A minibinder against an Acinetobacter transcriptional repressor

The target is a transcriptional repressor from Acinetobacter, possibly a single domain of that protein. The site comprises an exposed strand edge, a helix on one side of it and further strands on the other. Structures and effects on binding are all computational predictions, and no experimental measurements are used.

Target sequence: MGLMRIMQDRQEFNEIRDTLRQANIKVTHARLVIYRILKHAKRELTAYDIENISLQMNDRINIGTIYSSLKLFQTAGLLQRYKVDMEQSLFSLKQFDHYARFICNHCGAIEALQDHEIDQHIKTLCHNKQATYVSFSLIIQIESCDKCNDKSDKNT

Starting binder, 66 residues: GRRRRRRRRKIKKIILIINLADDQSIIITIRRKNGKIEVKVEFKNPSEEEIEIGKEIIKFLLLILN

Predicted starting complex, target first:
């Protein structure tokens, strides 16, 4: 029970440690935490997302350390960086496999979109064009979710 | 109000990232700006096939927006 979780956490940190060493990245506490945040992420994250998550874990890592760590990970081939619409970069581990999600622009809530038609359509297009599909991520930003709209109605 | 459904959600932006072999990717961003649709596509060293994939996916995403 508690011992099982401790052994699983230690195993995970050992695996992350090995991954960083194999990539010739000096292991630091900050880098272990940042990598773990990315590993458990349910979507691609900005550097500010990582900072906020680290703060919620009572293990805050400042934004400068996050940016330098992300750059090291990217250079070492451990993660992908996506420049999106000239705004901020989104980051994920290369093995990140996500489908579709709604994201509320107001509160940041994430809702999975269980629509296999989108997934199959993308896979079929890639296959028909002889492109080797690896993964996809679809992010649908909505202005506000149902909960945010309901809260606004109550305040009036 | 119980008839509010997903299709009443106002979509601000769609971002689609497709990862392909050999570190290639297609990134498609579609956004509403003052009632107009703005489409941006980013390719990493695109082949003719990847460009065609991007065009077909844009058509599909635009149908979803409508």
């Amino acid at each position: 029970m508690g011992l099982m979780r401790i052994m699983q956490d230690r195993q995970e940190f050992n695996e992350i440690r090995d991954t960083l060493r194999q990539a010739n990245i000096k292991v630091t506490h900050a880098r272990l935490v940042i990598y773990r945040i990315l590993k458990h992420a349910k979507r691609e994250l900005t550097a500010y997302d990582i900072e906020n998550i680290s703060l919620q874990m009572n293990d805050r890592i400042n934004i400068g350390t996050i940016y330098s760590s992300l750059k090291l990970f990217q250079t070492a081939g451990l993660l992908q960086r996506y420049k999106v619409d000239m705004e901020q970069s989104l980051f994920s581990l290369k093995q990140f496999d996500h489908y579709a999600r709604f994201i509320c622009n107001h509160c940041g809530a994430i809702e999975a979109l269980q629509d296999h038609e989108i997934d199959q359509h993308i896979k079929t297009l890639c296959h028909n064009k002889q492109a080797t599909y690896v993964s996809f991520s679809l992010i649908i930003q909505i202005e506000s979710c149902d909960k945010c709209n309901d809260k606004s109605d109550k305040n009036t | 109000g119980r008839r509010r459904r997903r299709r009443r959600r106002k979509i601000k932006k769609i971002i689609l990232i497709i990862n392909l072999a050999d570190d290639q990717s297609i990134i498609i961003t579609i956004r509403r700006k003052n009632g107009k649709i703005e489409v941006k596509v980013e390719f990493k060293n695109p082949s003719e096939e990847e460009i065609e994939i991007g065009k077909e996916i844009i058509k599909f995403l635009l149908l979803i927006l409508n």

The binder's first strand pairs with target V134–Q141 through backbone hydrogen bonds. Its helix lies against target I118–K129, its second and third strands face target Y82–D85, and its arginine-rich N-terminal loop approaches target E111 and D146. Each candidate is compared with the parent sequence, the best design up to that point. Swaps always refer to the binder.

1. I27V+E42F+F60Y. I27 rests on target Y82, E42 has no stable contact, and F60 lies against target I118 and H121. Predicted binding is improved, and this candidate becomes the parent sequence. V27 and Y60 keep the old contacts, F42 reaches target K83, and binder S25 also meets target Y82. A ring against lysine's aliphatic stem is a plausible gain, although no swap is tested alone.

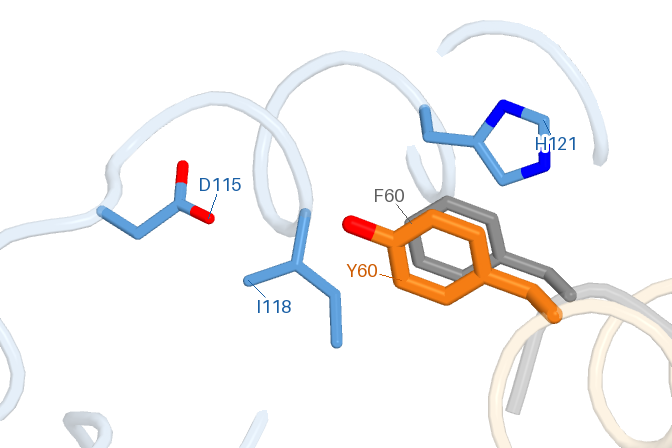
F60Y beside target D115, I118 and H121, with the old side chain gray, the new one orange and target residues blue. These views use one predicted model apiece and draw its polar contacts as dashes; a bond that most other predictions lack is treated as absent in the text.

2. K10Y+I14F+A21Y+F42Q. K10 and A21 make backbone hydrogen bonds to target E143 and T132, respectively, while I14 touches target I140 and F42 target K83. The candidate ranks far lower. The three new rings keep their predecessors' partners, but Q42 only grazes target K83 and V84. Losing that packing may contribute, as may removing a positive charge near target E143.

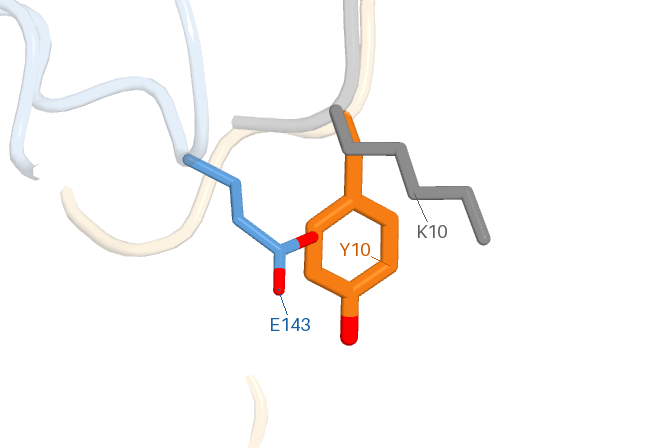
K10Y next to target E143.

3. R9Y+T29V+F42Y. R9 forms a salt bridge with target E111 and touches I142, T29 brushes target V84, and F42 sits on target K83. Predicted binding is essentially unchanged, so the parent sequence stays. Y9 trades the salt bridge for a hydrogen bond to target D146 and packing on C145. V29 and Y42 both engage target V84, with Y42 also bonding to its backbone. These gains may simply offset the lost ion pair.

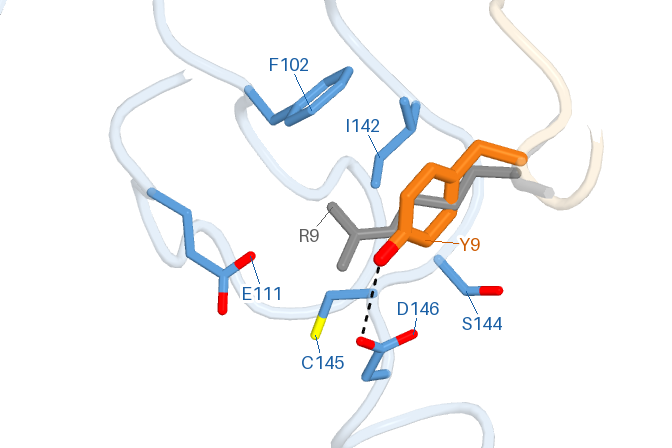
R9Y among target F102, E111, I142 and S144–D146.

4. R7Y+I14L+E56M+I64T. R7 pairs with target D146, I14 contacts target I140, E56 leans on target L125, and I64 has no steady partner. The set is predicted to be harmless but brings no advantage. L14 adds target L138, M56 stays on target L125, and neither Y7 nor T64 holds a contact. The salt bridge at position 7 appears dispensable.

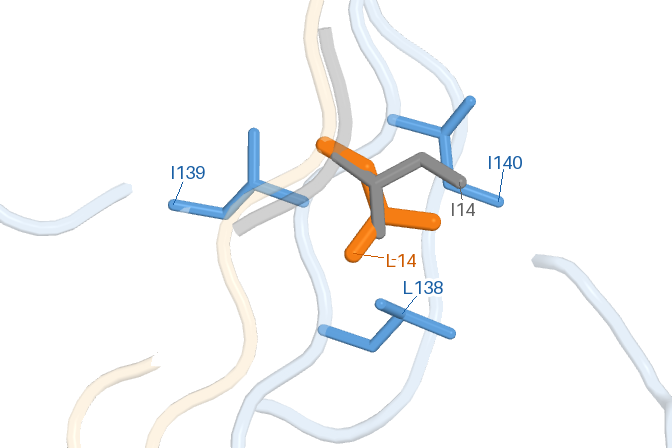
I14L alongside target L138, I139 and I140.

5. L20F+V27N+L61N. L20 loosely borders target C126 and A131–V134, V27 rests on target Y82, and L61 makes no lasting target contact. Predicted binding is greatly reduced. F20 packs on target C126, A131 and T132, but N27 scarcely reaches target Y82, which binder S25 also leaves. Two nonpolar side chains become amides, which may weaken both that patch and the binder's own core.

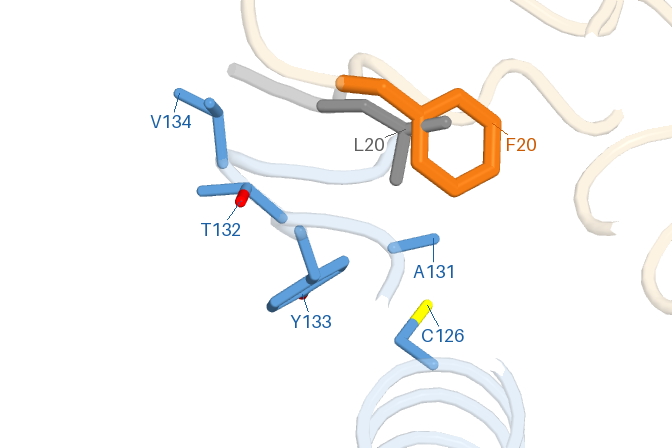
L20F near target C126 and A131–V134.

6. N19Y+L20V+A21H. N19 hydrogen-bonds to target Y82 and S135, L20 lightly touches the region around target T132, and A21 bonds to the T132 backbone. This candidate is markedly inferior by the score. Y19 keeps its backbone pairing but loses the side-chain bonds, V20 makes only slight contact, and H21 loses the backbone bond. This end of the paired strand probably fits less well.

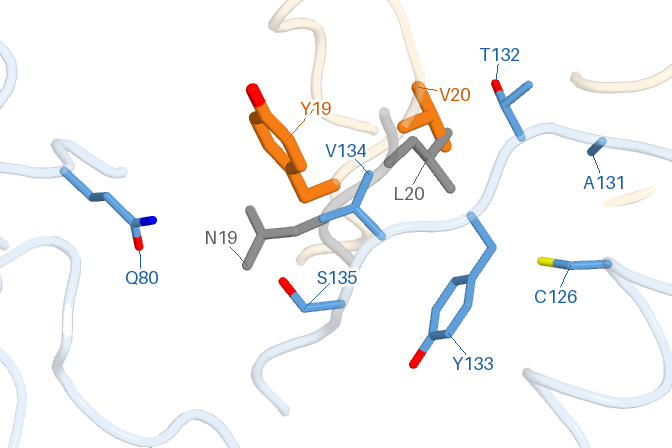
N19Y+L20V with target Q80, C126 and A131–S135.

7. N19D+L20M+A21M+I53V. N19 links target Y82 and S135, L20 and A21 adjoin target T132, and I53 contacts target C126 and K129. The combination is predicted to be harmful. Both methionines touch target T132 and V53 keeps its partners, but D19 retains only backbone bonds. Binder I18 and V27 also lose target I122 and Y82, respectively. Aspartate matches asparagine in size but lacks its donor group, which may matter here.

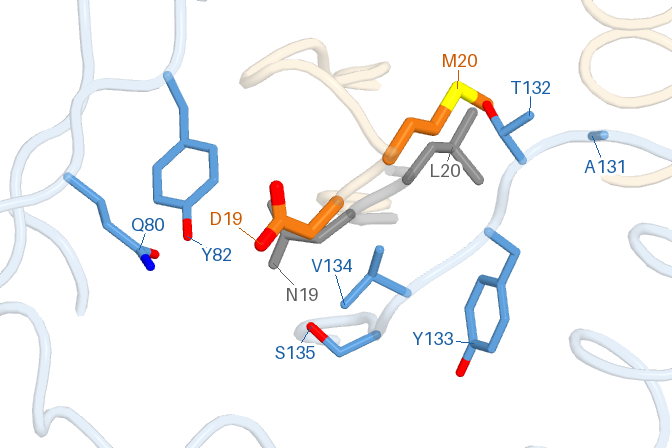
N19D+L20M with target Q80, Y82 and A131–S135.

8. I15F+A21M+D23N. I15 touches target L90 and pairs with the I139 backbone, A21 pairs with target T132, and D23 skims target Q80. The candidate ranks lower. F15 spreads onto target V84 and I139, M21 keeps its bond, and N23 has no stable partner. Binder V27 loses target Y82, suggesting that added bulk displaces neighboring packing.

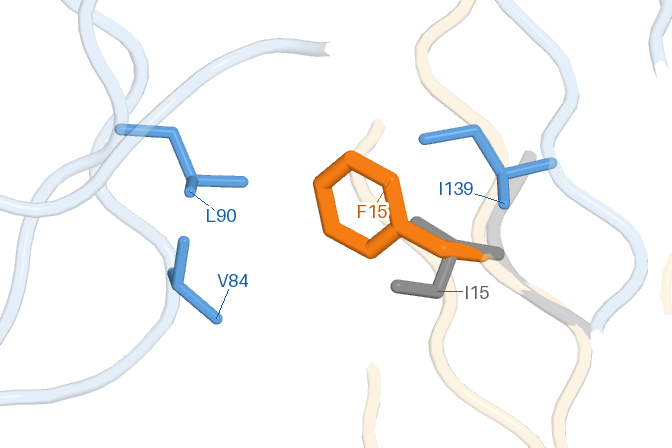
I15F facing target V84, L90 and I139.

9. I15V+K44R+E49K. I15 lies on target L90, K44 has no regular contact, and E49 rests against target K129. Predicted binding is about the same, and the swaps are not kept. V15 gives up target L90 but preserves strand pairing, while R44 and K49 bond to the backbones of target R81 and Q130, respectively. A smaller branched residue seems tolerable at 15, unless the new bonds mask a cost.

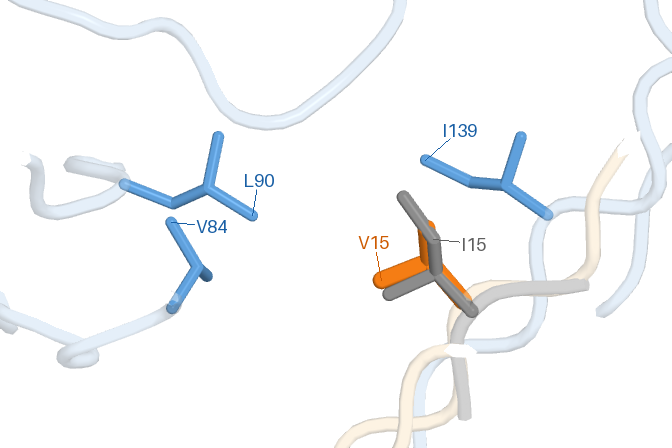
I15V facing target V84, L90 and I139.

10. I17Y+T29G+Y60A. I17 contacts target E44 and Y82, T29 brushes target V84, and Y60 covers target I118 and H121. The candidate ranks far below the parent sequence. G29 and A60 hold no contacts. Y17 still touches target Y82, but binder N19, S25 and V27 all stop packing on it. The likely cost is lost packing on both sides of the paired strand, perhaps compounded by glycine's poor strand propensity.

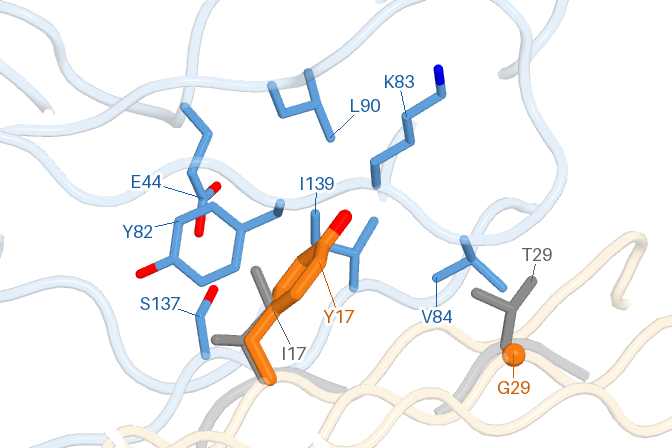
I17Y+T29G with target E44, Y82–V84, L90, S137 and I139.

11. K10Q+I17F+L20I. K10 meets target E143, I17 packs against target E44 and Y82, and L20 sits loosely by target A131–V134. Predicted binding is reduced. Q10 and I20 behave much like their predecessors, while F17 leaves target E44 and reaches L90 and S137. Binder N19 loses its hydrogen bond to target Y82, and V27 loses its contact there. As in candidate 10, a ring at 17 may disturb the arrangement around this tyrosine.

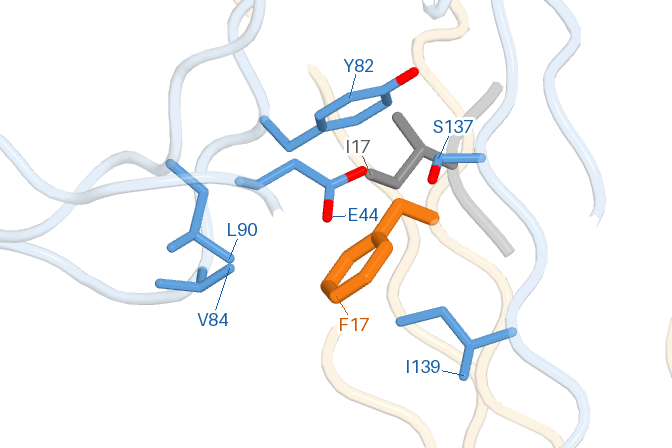
I17F amid target E44, Y82, V84, L90, S137 and I139.

12. K13V+I18D+L20P+E52Y. K13 pairs with the backbone of target Q141, I18 contacts target I122, and L20 and E52 graze target V134 and K129, respectively. The swaps are predicted to be very harmful. No reliable bound arrangement emerges, so new contacts cannot be assigned. Aspartate would place a charge against a hydrophobic surface, and proline lacks the backbone NH used in a sheet; either could disrupt pairing.

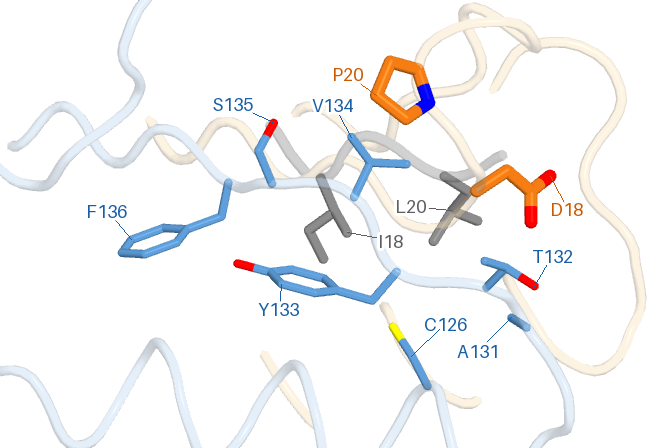
I18D+L20P laid onto the parent sequence's pose, with target C126 and A131–F136.

13. R7K+K12E+S25V+I57M. R7 forms a salt bridge with target D146, K12 touches target N105, S25 meets target Y82, and I57 sits on target L125. The candidate ranks level with the parent sequence, which is retained. K7 loses the bridge, V25 keeps its partner, and M57 extends to target H121 and I122. E12 hydrogen-bonds to target N105 but approaches the like charge of E143, so attraction and repulsion may cancel.

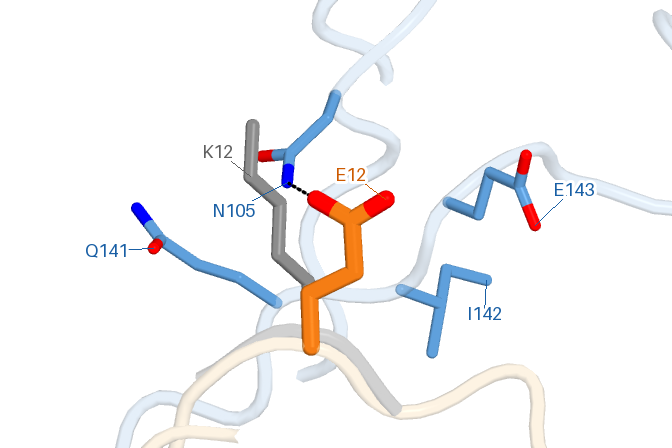
K12E beside target N105 and Q141–E143.

14. K12Q+I14Y+I17Q+K44N. K12 contacts target N105, I14 target I140, and I17 target E44 and Y82, while K44 has no steady partner. By the score, the result is inferior. Q12 bonds to target N105 and Q17 to the target R81 backbone; Y14 stays on target I140 and N44 remains free. However, binder N19 exchanges target Y82 for Q80, and L16 leaves target I122. The new polar bonds apparently do not repay those losses.

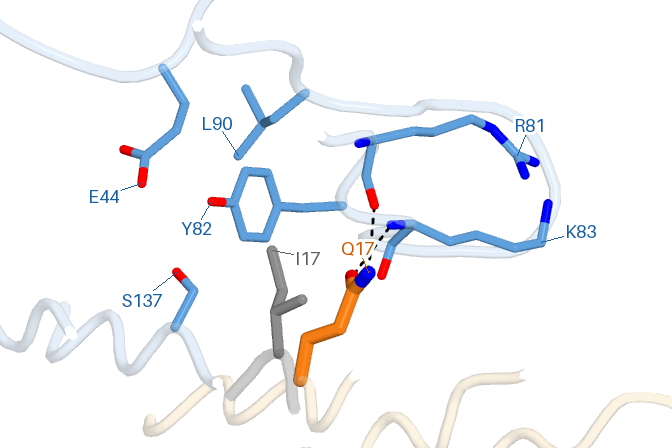
I17Q with target E44, R81–K83, L90 and S137.

15. N19Y+A21L+S25L+K40R. N19 bonds to target Y82 and S135, A21 adjoins target T132, S25 touches target Y82, and K40 barely reaches target D85. Predicted binding is reduced. Y19 hydrogen-bonds to target E44, Y82 and H98, both leucines keep the old partners, and R40 grazes target M86. The contacts do not readily explain the decline, although Y19 lacks the side-chain bond to target S135 and binder V27 again loses target Y82.

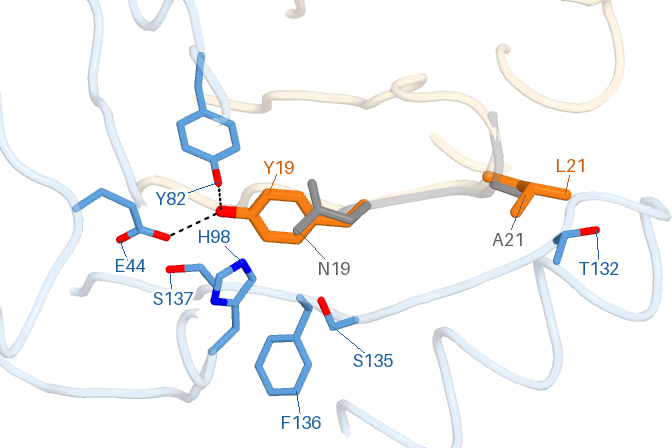
N19Y+A21L with target E44, Y82, H98, T132 and S135–S137.

16. I14W+I15Y+L20Y. I14 rests on target I140, I15 on target L90, and L20 lies loosely near target C126 and A131–V134. The candidate ranks much lower. The model cannot place this binder with confidence. Three large rings on the pairing strand may prevent a close fit, consistent with the poorer ranking of earlier candidates carrying rings at these positions.

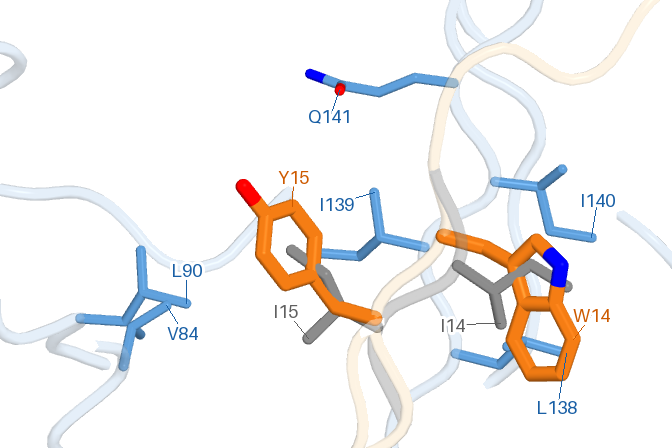
I15Y+I14W with target V84, L90 and L138–Q141.

17. R2P+R6Y+K12E+T29V. R2 and R6 have no stable target contacts, K12 touches target N105, and T29 brushes target V84. The set is predicted to be helpful and is carried forward. Y6 packs on target F102, L113 and I140 and hydrogen-bonds to D115. E12 bonds to target N105, V29 packs on target V84, and P2 stays free. Because K12E and T29V each appear in an earlier neutral candidate, the tyrosine's new hydrophobic anchor is the likeliest source of the gain, though it is not isolated.

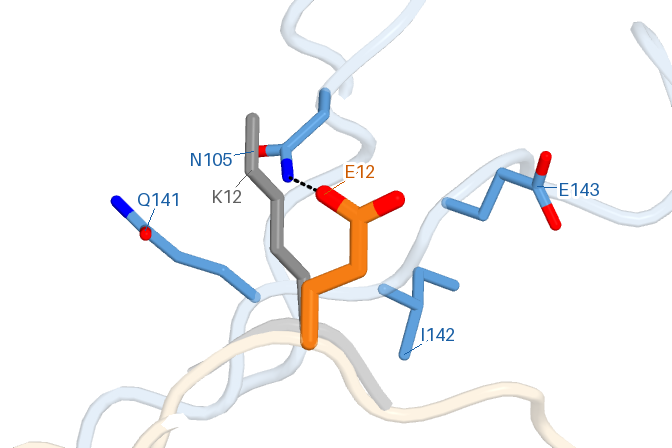
K12E next to target N105, Q141, I142 and E143.

Candidate 17 is the best design overall, carrying R2P+R6Y+K12E+I27V+T29V+E42F+F60Y. It ranks far higher than the starting binder, and its interface is predicted with confidence.

Final sequence: GPRRRYRRRKIEKIILIINLADDQSIVIVIRRKNGKIEVKVFFKNPSEEEIEIGKEIIKYLLLILN

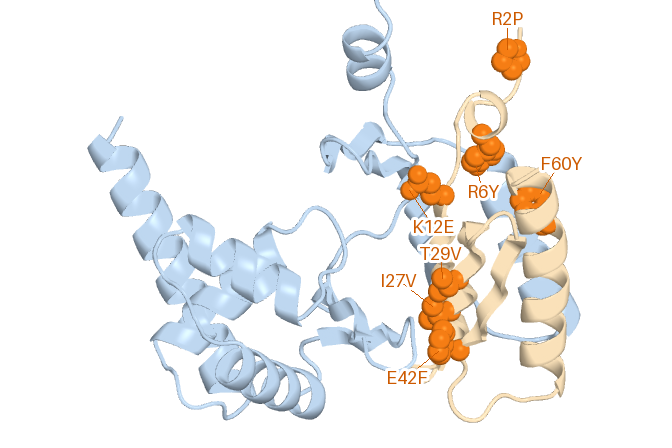
The final complex, with the target pale blue, the binder pale orange and side chains that differ from the start as orange spheres.

The predictions favor a binder that pairs its backbone along target T132–E143 and packs both flanks. On the pairing strand, they favor aliphatic residues at 14–18, asparagine at 19 to bond with target Y82 and S135, leucine at 20 and alanine at 21. On one flank, valines at 27 and 29 and an aromatic residue at 42 cover target Y82–V84. On the other, binder I53, I57 and Y60 cover the target helix from I118 to K129. Tyrosine at 6 appears to suit the patch formed by target F102, L113 and I140.

The predictions disfavor rings at 14, 15, 17 and 19–21, charge or proline in the middle of the pairing strand, and changes that loosen packing on target Y82. Every candidate that alters 17, 19, 20 or 21 ranks lower, although always with other swaps present, so these remain inferences. Extra contacts offer little predicted benefit when they unsettle existing ones.